The target's N-terminal methionine lies right in the binding site, alongside loops and helices that mix hydrophobic and charged side chains. The target is 5-carboxymethyl-2-hydroxymuconate Delta-isomerase from Campylobacterales, and the binder is a 63-residue minibinder with three helices and a C-terminal tail.

Target sequence: MPHCIIEYSKDLSQNLDKKILMKNVFDACMQINLFNKKDIKVRMKSYEYFLSGGLEKNFIHINIKILSGRSIDEKKLLAQNVLKEVNNDSFSDISISVEVNDMNKEIYSKIVKS

Starting binder: DIANLFKDDAELLEKYRVLLAAEARARRSGDPEDRRQARKLERRFFAGLREYRRRNGEERDDQ

This is the structural model for those sequences.
């Protein structure tokens, strides 16, 4: 962990540099200095059908899943830093949002194979 | 309030406030020089945050 899940409206795909977006999320997580580089996972999923404000406006929503135990203010700093790093002056008519959610560390399990 | 994370470190708190002001200025102006200054102050703040966490024994998650 963290597990960073980027959800976006499929209409963005033609003009969205997905590799750069994922890198920006990764870099924002690195800057916070709460995670080991090798544990940061970023992935994307598009939505073909969507409404935003009752219209088919584009969106990017990022869910950052972290182990429980961090303060609300630490999670807020993380969410704000991710939002700042992914925001781009070329985006227009779009909703960009970030949330941070706890995974219960007592029931999280992981194995890494080399 | 994010400032509460480091309220016991006046120097780091000042770096945070200065960064926020620089970011707000860059958003209002759209000036590339203001954006460069904001990024410089961002690096200083995060360097300070890393040192603050080290001094206070805050560990990175290892999973």
């Amino acid at each position: 962990m963290p597990h960073c899940i980027i959800e976006y409206s499929k209409d963005l795909s033609q003009n969205l540099d997905k590799k750069i977006l994922m890198k920006n999320v990764f870099d924002a997580c690195m800057q916070i200095n709460l995670f080991n580089k090798k544990d940061i996972k970023v992935r994307m999923k598009s939505y073909e059908y969507f409404l935003s404000g009752g219209l088919e406006k584009n969106f990017i929503h990022i869910n950052i899943k972290i182990l429980s135990g961090r303060s609300i203010d630490e999670k807020k700093l993380l969410a704000q830093n991710v939002l700042k790093e992914v925001n781009n002056d070329s985006f227009s008519d779009i909703s960009i949002s970030v949330e941070v959610n706890d995974m219960n560390k007592e029931i999280y399990s992981k194995i890494v194979k080399s | 309030d994010i400032a509460n994370l480091f309220k016991d470190d006046a120097e780091l708190l000042e770096k945070y406030r200065v960064l926020l002001a620089a970011e707000a200025r860059a958003r209002r102006s759209g000036d590339p020089e203001d954006r460069r200054q904001a990024r410089k102050l961002e690096r200083r703040f995060f360097a300070g945050l890393r040192e603050y966490r080290r001094r206070n024994g805050e560990e990175r998650d290892d999973q």

Each trial makes one or two swaps in the parent sequence, the best binder so far. All structures and outcomes here are computed predictions about the interface, not measurements.

## Trial 1: E42F and F46W

Against the parent sequence, the E42F/F46W variant is predicted to bind much more weakly. On binder helix 3, E42 forms a salt bridge with target K84, and F46 rests against target Q31, I32 and N81. The variant cannot be placed reliably. Lost charge pairing or added bulk could each be responsible.

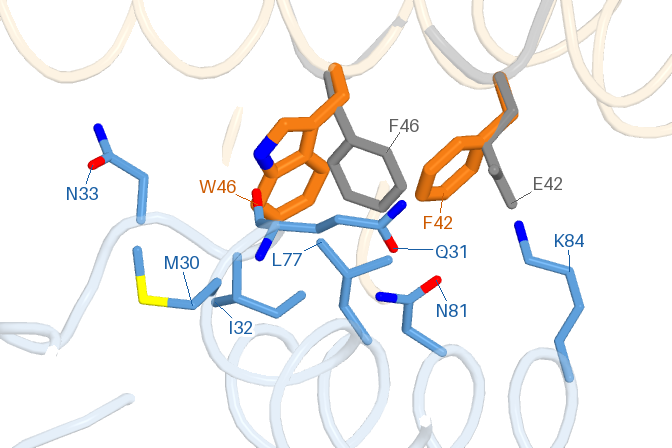
E42F and F46W on the parent's pose near target Q31, I32, N81 and K84, with old side chains gray, new ones orange and target residues blue. Throughout, dashed lines are the polar contacts of just the one model drawn; a bond that most other predictions lack is treated as absent in the text.

## Trial 2: R53M

With R53M, engagement with the target likely fades. R53, on binder helix 3, hydrogen bonds to the backbone of target I32, touches L34 and pairs with E74. Methionine is long but lacks arginine's charge and hydrogen-bond donors, which may explain why no dependable binding mode emerges.

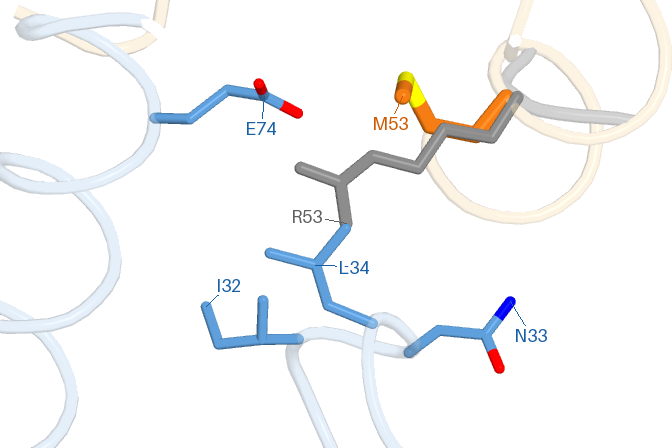
R53M on the parent's pose, near target I32, L34 and E74.

## Trial 3: R60P

The complex bearing R60P is predicted to be about as tight as before, so the parent sequence stays. In the binder's tail, R60 lies along target N33, L34 and F35, and proline keeps the N33 and F35 contacts. Binder E23 loses its packing with target K84, and binder E59 its backbone hydrogen bond to target R70. New backbone hydrogen bonds from binder Q63 to target D39 and K110 may compensate.

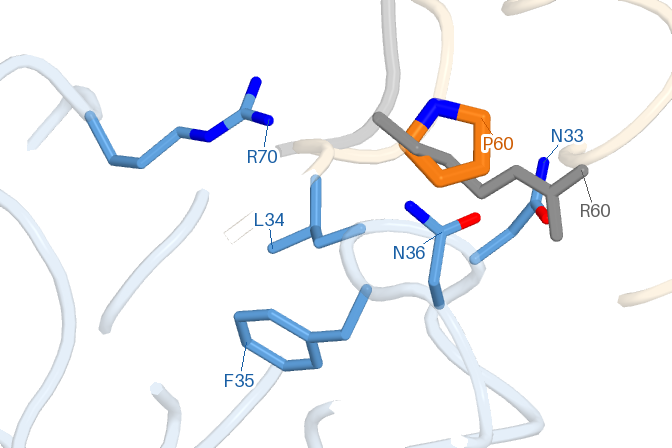
R60P beside target N33, L34 and F35.

## Trial 4: D62K

Adding D62K is expected to weaken binding. The tail's D62 hydrogen bonds to target N36 but sits near the like-charged target D39. Lysine looks like a better charge match, yet the variant's placement is uncertain. The bond to N36 may be worth more than relief from repulsion.

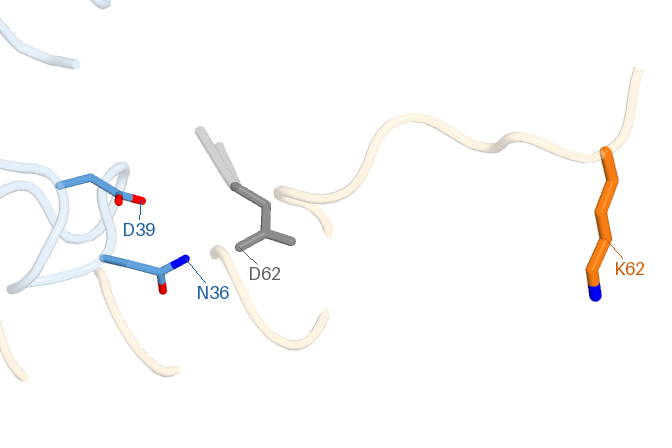
D62K on the parent's pose, near target N36 and D39.

## Trial 5: L5D and E42Q

What L5D and E42Q produce is much weaker predicted binding. L5, on binder helix 1, nestles against target D73, E74 and L77, so aspartate would put a negative charge beside two others. E42Q also removes the charge that pairs with target K84. Either could explain why the variant has no convincing fit.

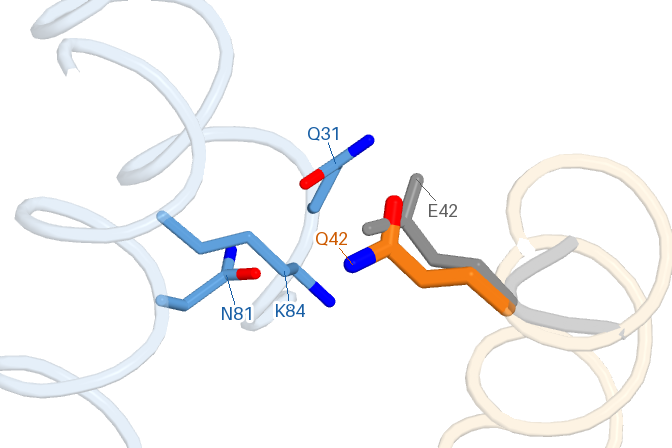
E42Q on the parent's pose, near target Q31, N81 and K84.

## Trial 6: R53Q and R60T

Status of R53Q with R60T: predicted affinity falls far below that of the parent sequence. Both arginines lie against the target loop around L34, and binder R53 also pairs with target E74. Shorter, neutral replacements plausibly sacrifice reach and charge, but there is no reliable structure to show their contacts.

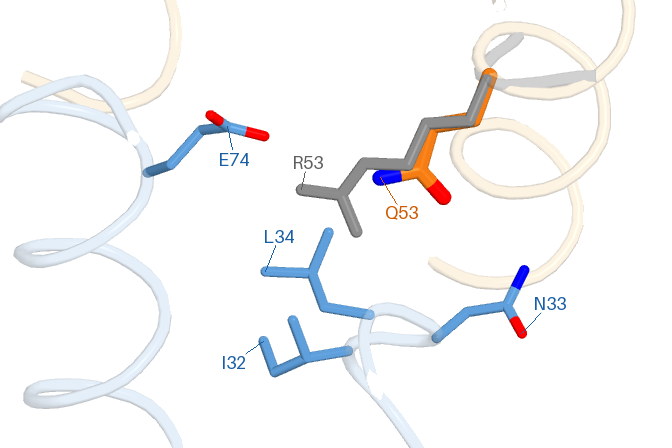
R53Q on the parent's pose, near target I32, L34 and E74.

## Trial 7: I2P and R35H

Against the parent sequence, the I2P/R35H variant is predicted to bind more tightly, and both swaps carry forward. Proline keeps isoleucine's contacts with target K76, L77 and Q80. On helix 3, histidine replaces a salt bridge to target D89 with a hydrogen bond. Binder Y16 now also touches target L77 and hydrogen bonds to Q80. Proline often suits the start of a helix and may help seat helix 1, though neither swap can be credited alone.

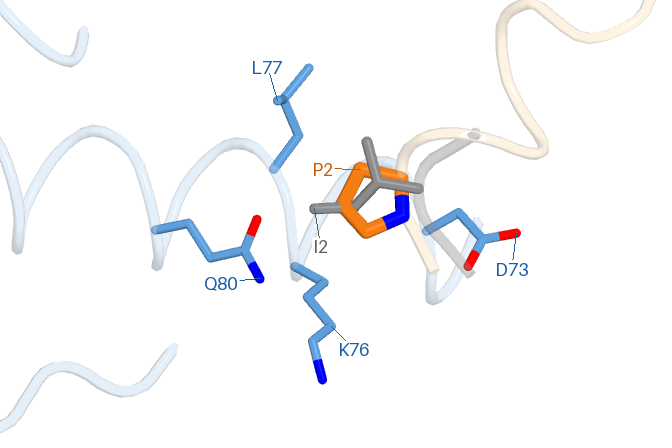
I2P beside target K76, L77 and Q80.

## Trial 8: P2H

With P2H, predicted engagement with the target fades sharply. Binder P2 fits against target K76, L77 and Q80, whereas the histidine variant has no well-defined position. Isoleucine and proline both pack here, which suggests that this patch prefers an aliphatic side chain to a polar aromatic ring.

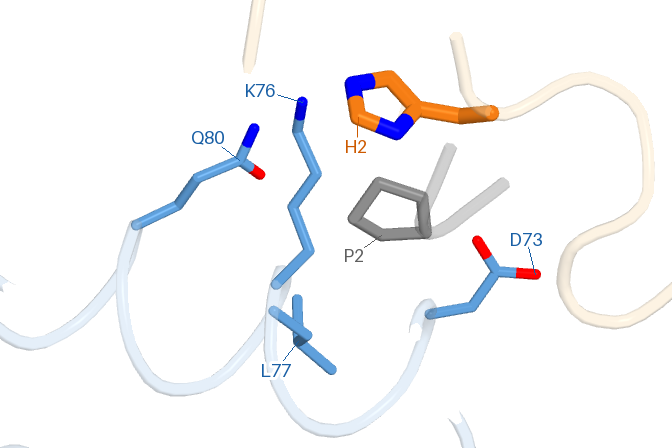
P2H on the parent's pose, near target K76, L77 and Q80.

## Trial 9: N4Q and E42Q

The complex bearing N4Q and E42Q is predicted to be looser than with the parent sequence. Position 4 on helix 1 only grazes target D73 either way. Binder Q42 gains a hydrogen bond to target E85 but gives up glutamate's hydrogen bond to Q31 and salt bridge to K84, plausibly a poor exchange. Packing also disappears between binder Y16 and target L77, and between binder R60 and target F35.

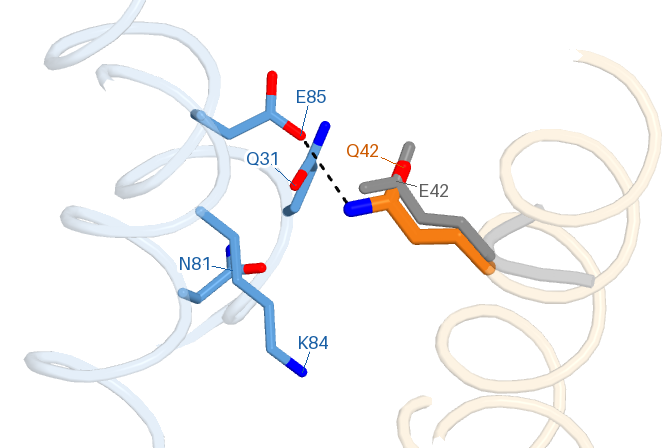
E42Q among target Q31, K84 and E85.

## Trial 10: D1W and L5A

Adding D1W and L5A is expected to make binding far weaker. Binder D1 hydrogen bonds to target D73 through its backbone, which tryptophan could in principle still do. Alanine, however, is probably too small to cover target D73, E74 and L77 as leucine does. Lost packing is a reasonable suspect, but the swaps come together and the new geometry is uncertain.

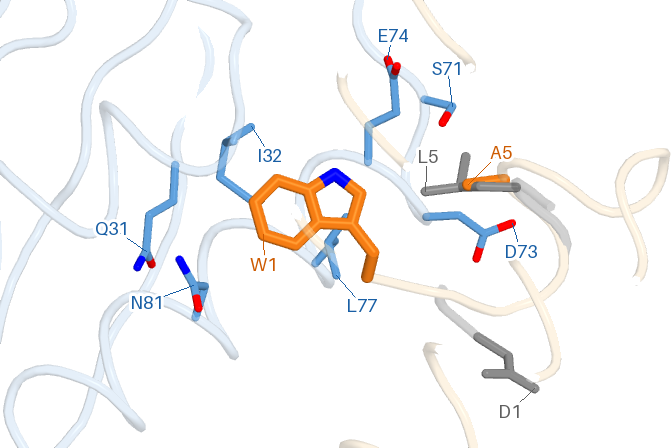
D1W and L5A on the parent's pose, near target D73, E74 and L77.

## Trial 11: R60S

R60S produces weaker predicted binding. Where the tail's arginine lies against target N33, L34 and F35, the small serine merely brushes the loop. Binder Y16 also leaves target L77. A new backbone hydrogen bond from binder Q63 to target D39 apparently does not make up for the lost packing.

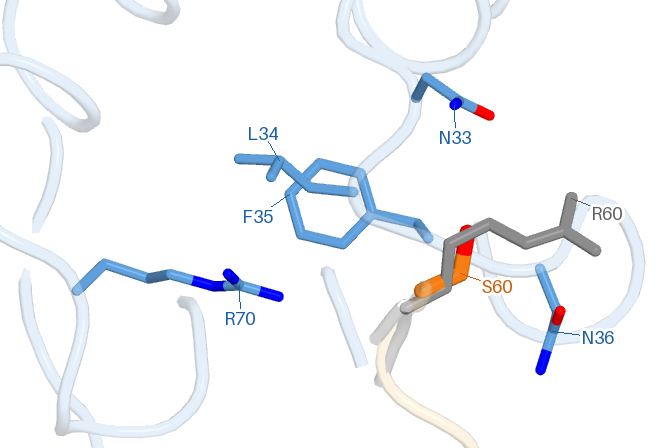
R60S beside target N33, L34, F35 and N36.

## Trial 12: E58L

Status of E58L: predicted affinity improves, and the swap joins the parent sequence. The tail's E58 sits near target E74, while leucine makes no lasting target contact, so the gain plausibly comes from removing repulsion. Binder N4 gains a hydrogen bond to target D73, and binder R53 shifts its hydrogen bonding from target I32 to N33. Binder Y16 loses its contacts with target L77 and Q80.

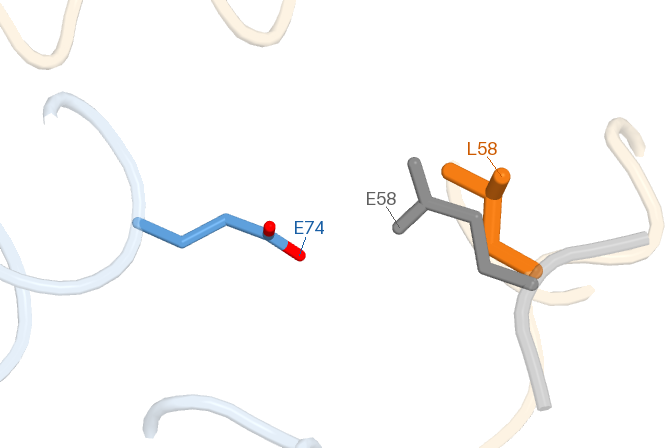
E58L near target E74.

## Trial 13: F46H and Q63K

Against the parent sequence, the F46H/Q63K variant is predicted to bind much more weakly. Histidine is smaller and more polar than the phenylalanine covering target Q31, I32 and N81. At the binder's tip, Q63 touches target L67 and makes backbone hydrogen bonds to M1 and D39, and lysine adds a charge there. With no trustworthy placement for the variant, either swap could be the cause.

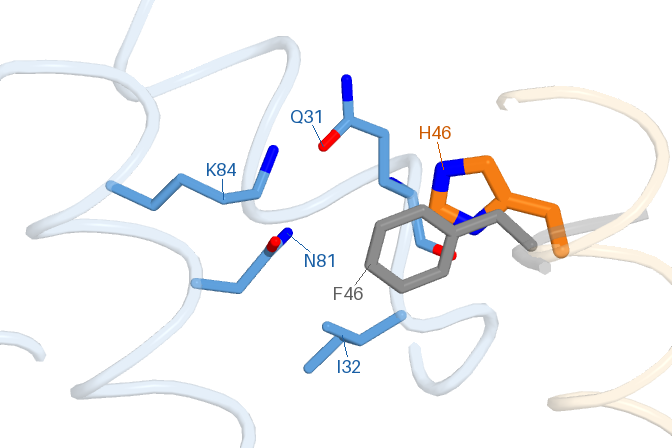
F46H beside target Q31, I32 and N81.

## Trial 14: R50Q

With R50Q, modelled engagement drops steeply. R50, on binder helix 3, leans on target N33, and the glutamine variant finds no clear binding mode. Length or charge may matter, but this modest contact does not explain so large a loss.

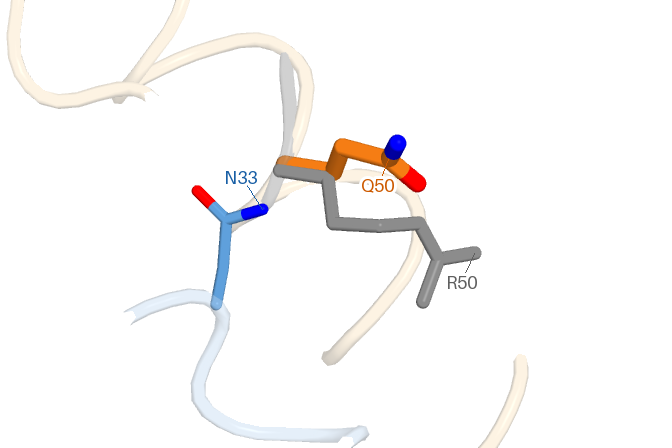
R50Q on the parent's pose, near target N33.

## Trial 15: E23W and R60Q

The complex bearing E23W and R60Q is predicted to be far looser than with the parent sequence. On helix 2, tryptophan keeps glutamate's packing against target K84 but loses the salt bridge. Binder Q60 gives up arginine's hold on target N33 through N36 and only skims R70. Binder R53 also lets go of target N33, although binder Y16 regains its bond to target Q80. Both swaps may contribute.

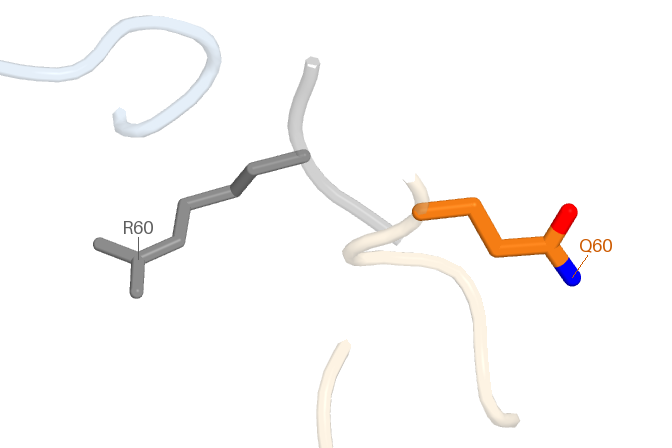
R60Q with the parent laid onto the variant's pose, where no target residue is close enough to draw.

## Trial 16: P2I and R60P

Adding P2I and R60P is expected to weaken binding. Isoleucine touches target K76 and L77 just as proline does. Binder P60 rests on target N33, F35 and N36 but loses the L34 contact and the hydrogen bond to N36. Binder E23, E59 and D61 each lose an interaction, with target K84, R70 and M1 respectively. R60P alone is roughly neutral in trial 3, which hints that P2I is costly, but the parent sequence differs here.

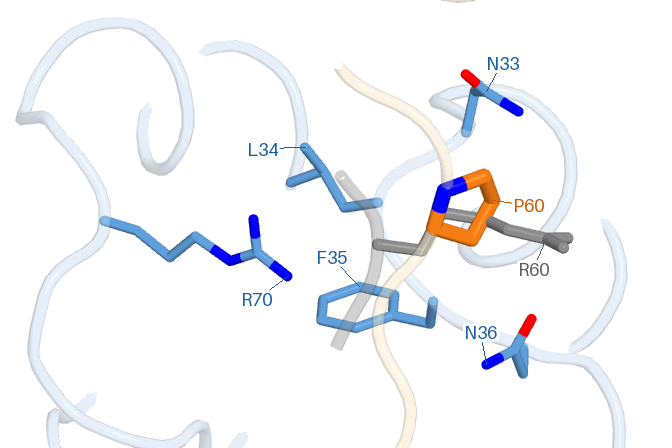
R60P beside target N33, L34, F35 and N36.

## The resulting design

The best design comes from trial 12. It carries I2P, R35H and E58L and is predicted to bind far better than the starting binder, with moderate confidence in the modelled interface.

Final binder: DPANLFKDDAELLEKYRVLLAAEARARRSGDPEDHRQARKLERRFFAGLREYRRRNGLERDDQ

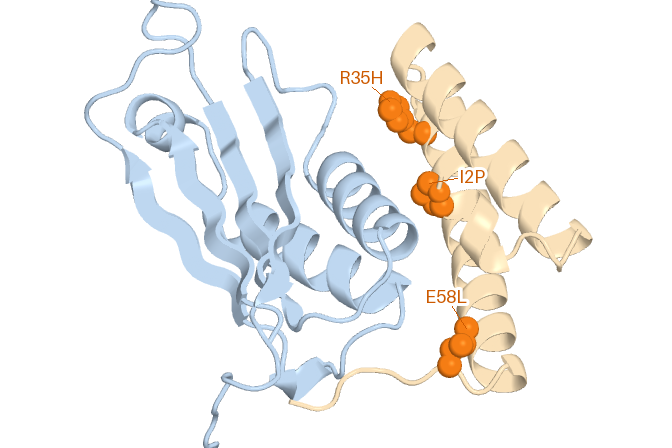
The final complex, with the target pale blue, the binder pale orange and side chains that differ from the start as orange spheres.

Against the target helix around L77, the predictions favor aliphatic side chains: proline at binder position 2 and leucine at 5. They favor glutamates at 23 and 42 to pair with target K84, and phenylalanine at 46 over target I32, while histidine at 35 can hydrogen bond to target D89. Most of this evidence comes from paired swaps.

Along the target loop from N33 to N36, the predictions favor arginines at binder positions 50, 53 and 60, with R53 also reaching target E74. Proline at 60 is tolerated in the starting binder. The tail does best keeping D62 and an uncharged leucine at 58. Binder D61 and Q63 meet target M1, and D61 pairs with target R70, though neither is tested alone.

The changes to avoid, as modelled, are acidic side chains facing target D73 and E74, loss of the charges around target K84, polar or oversized replacements at hydrophobic contacts, and short polar side chains in place of the loop-binding arginines.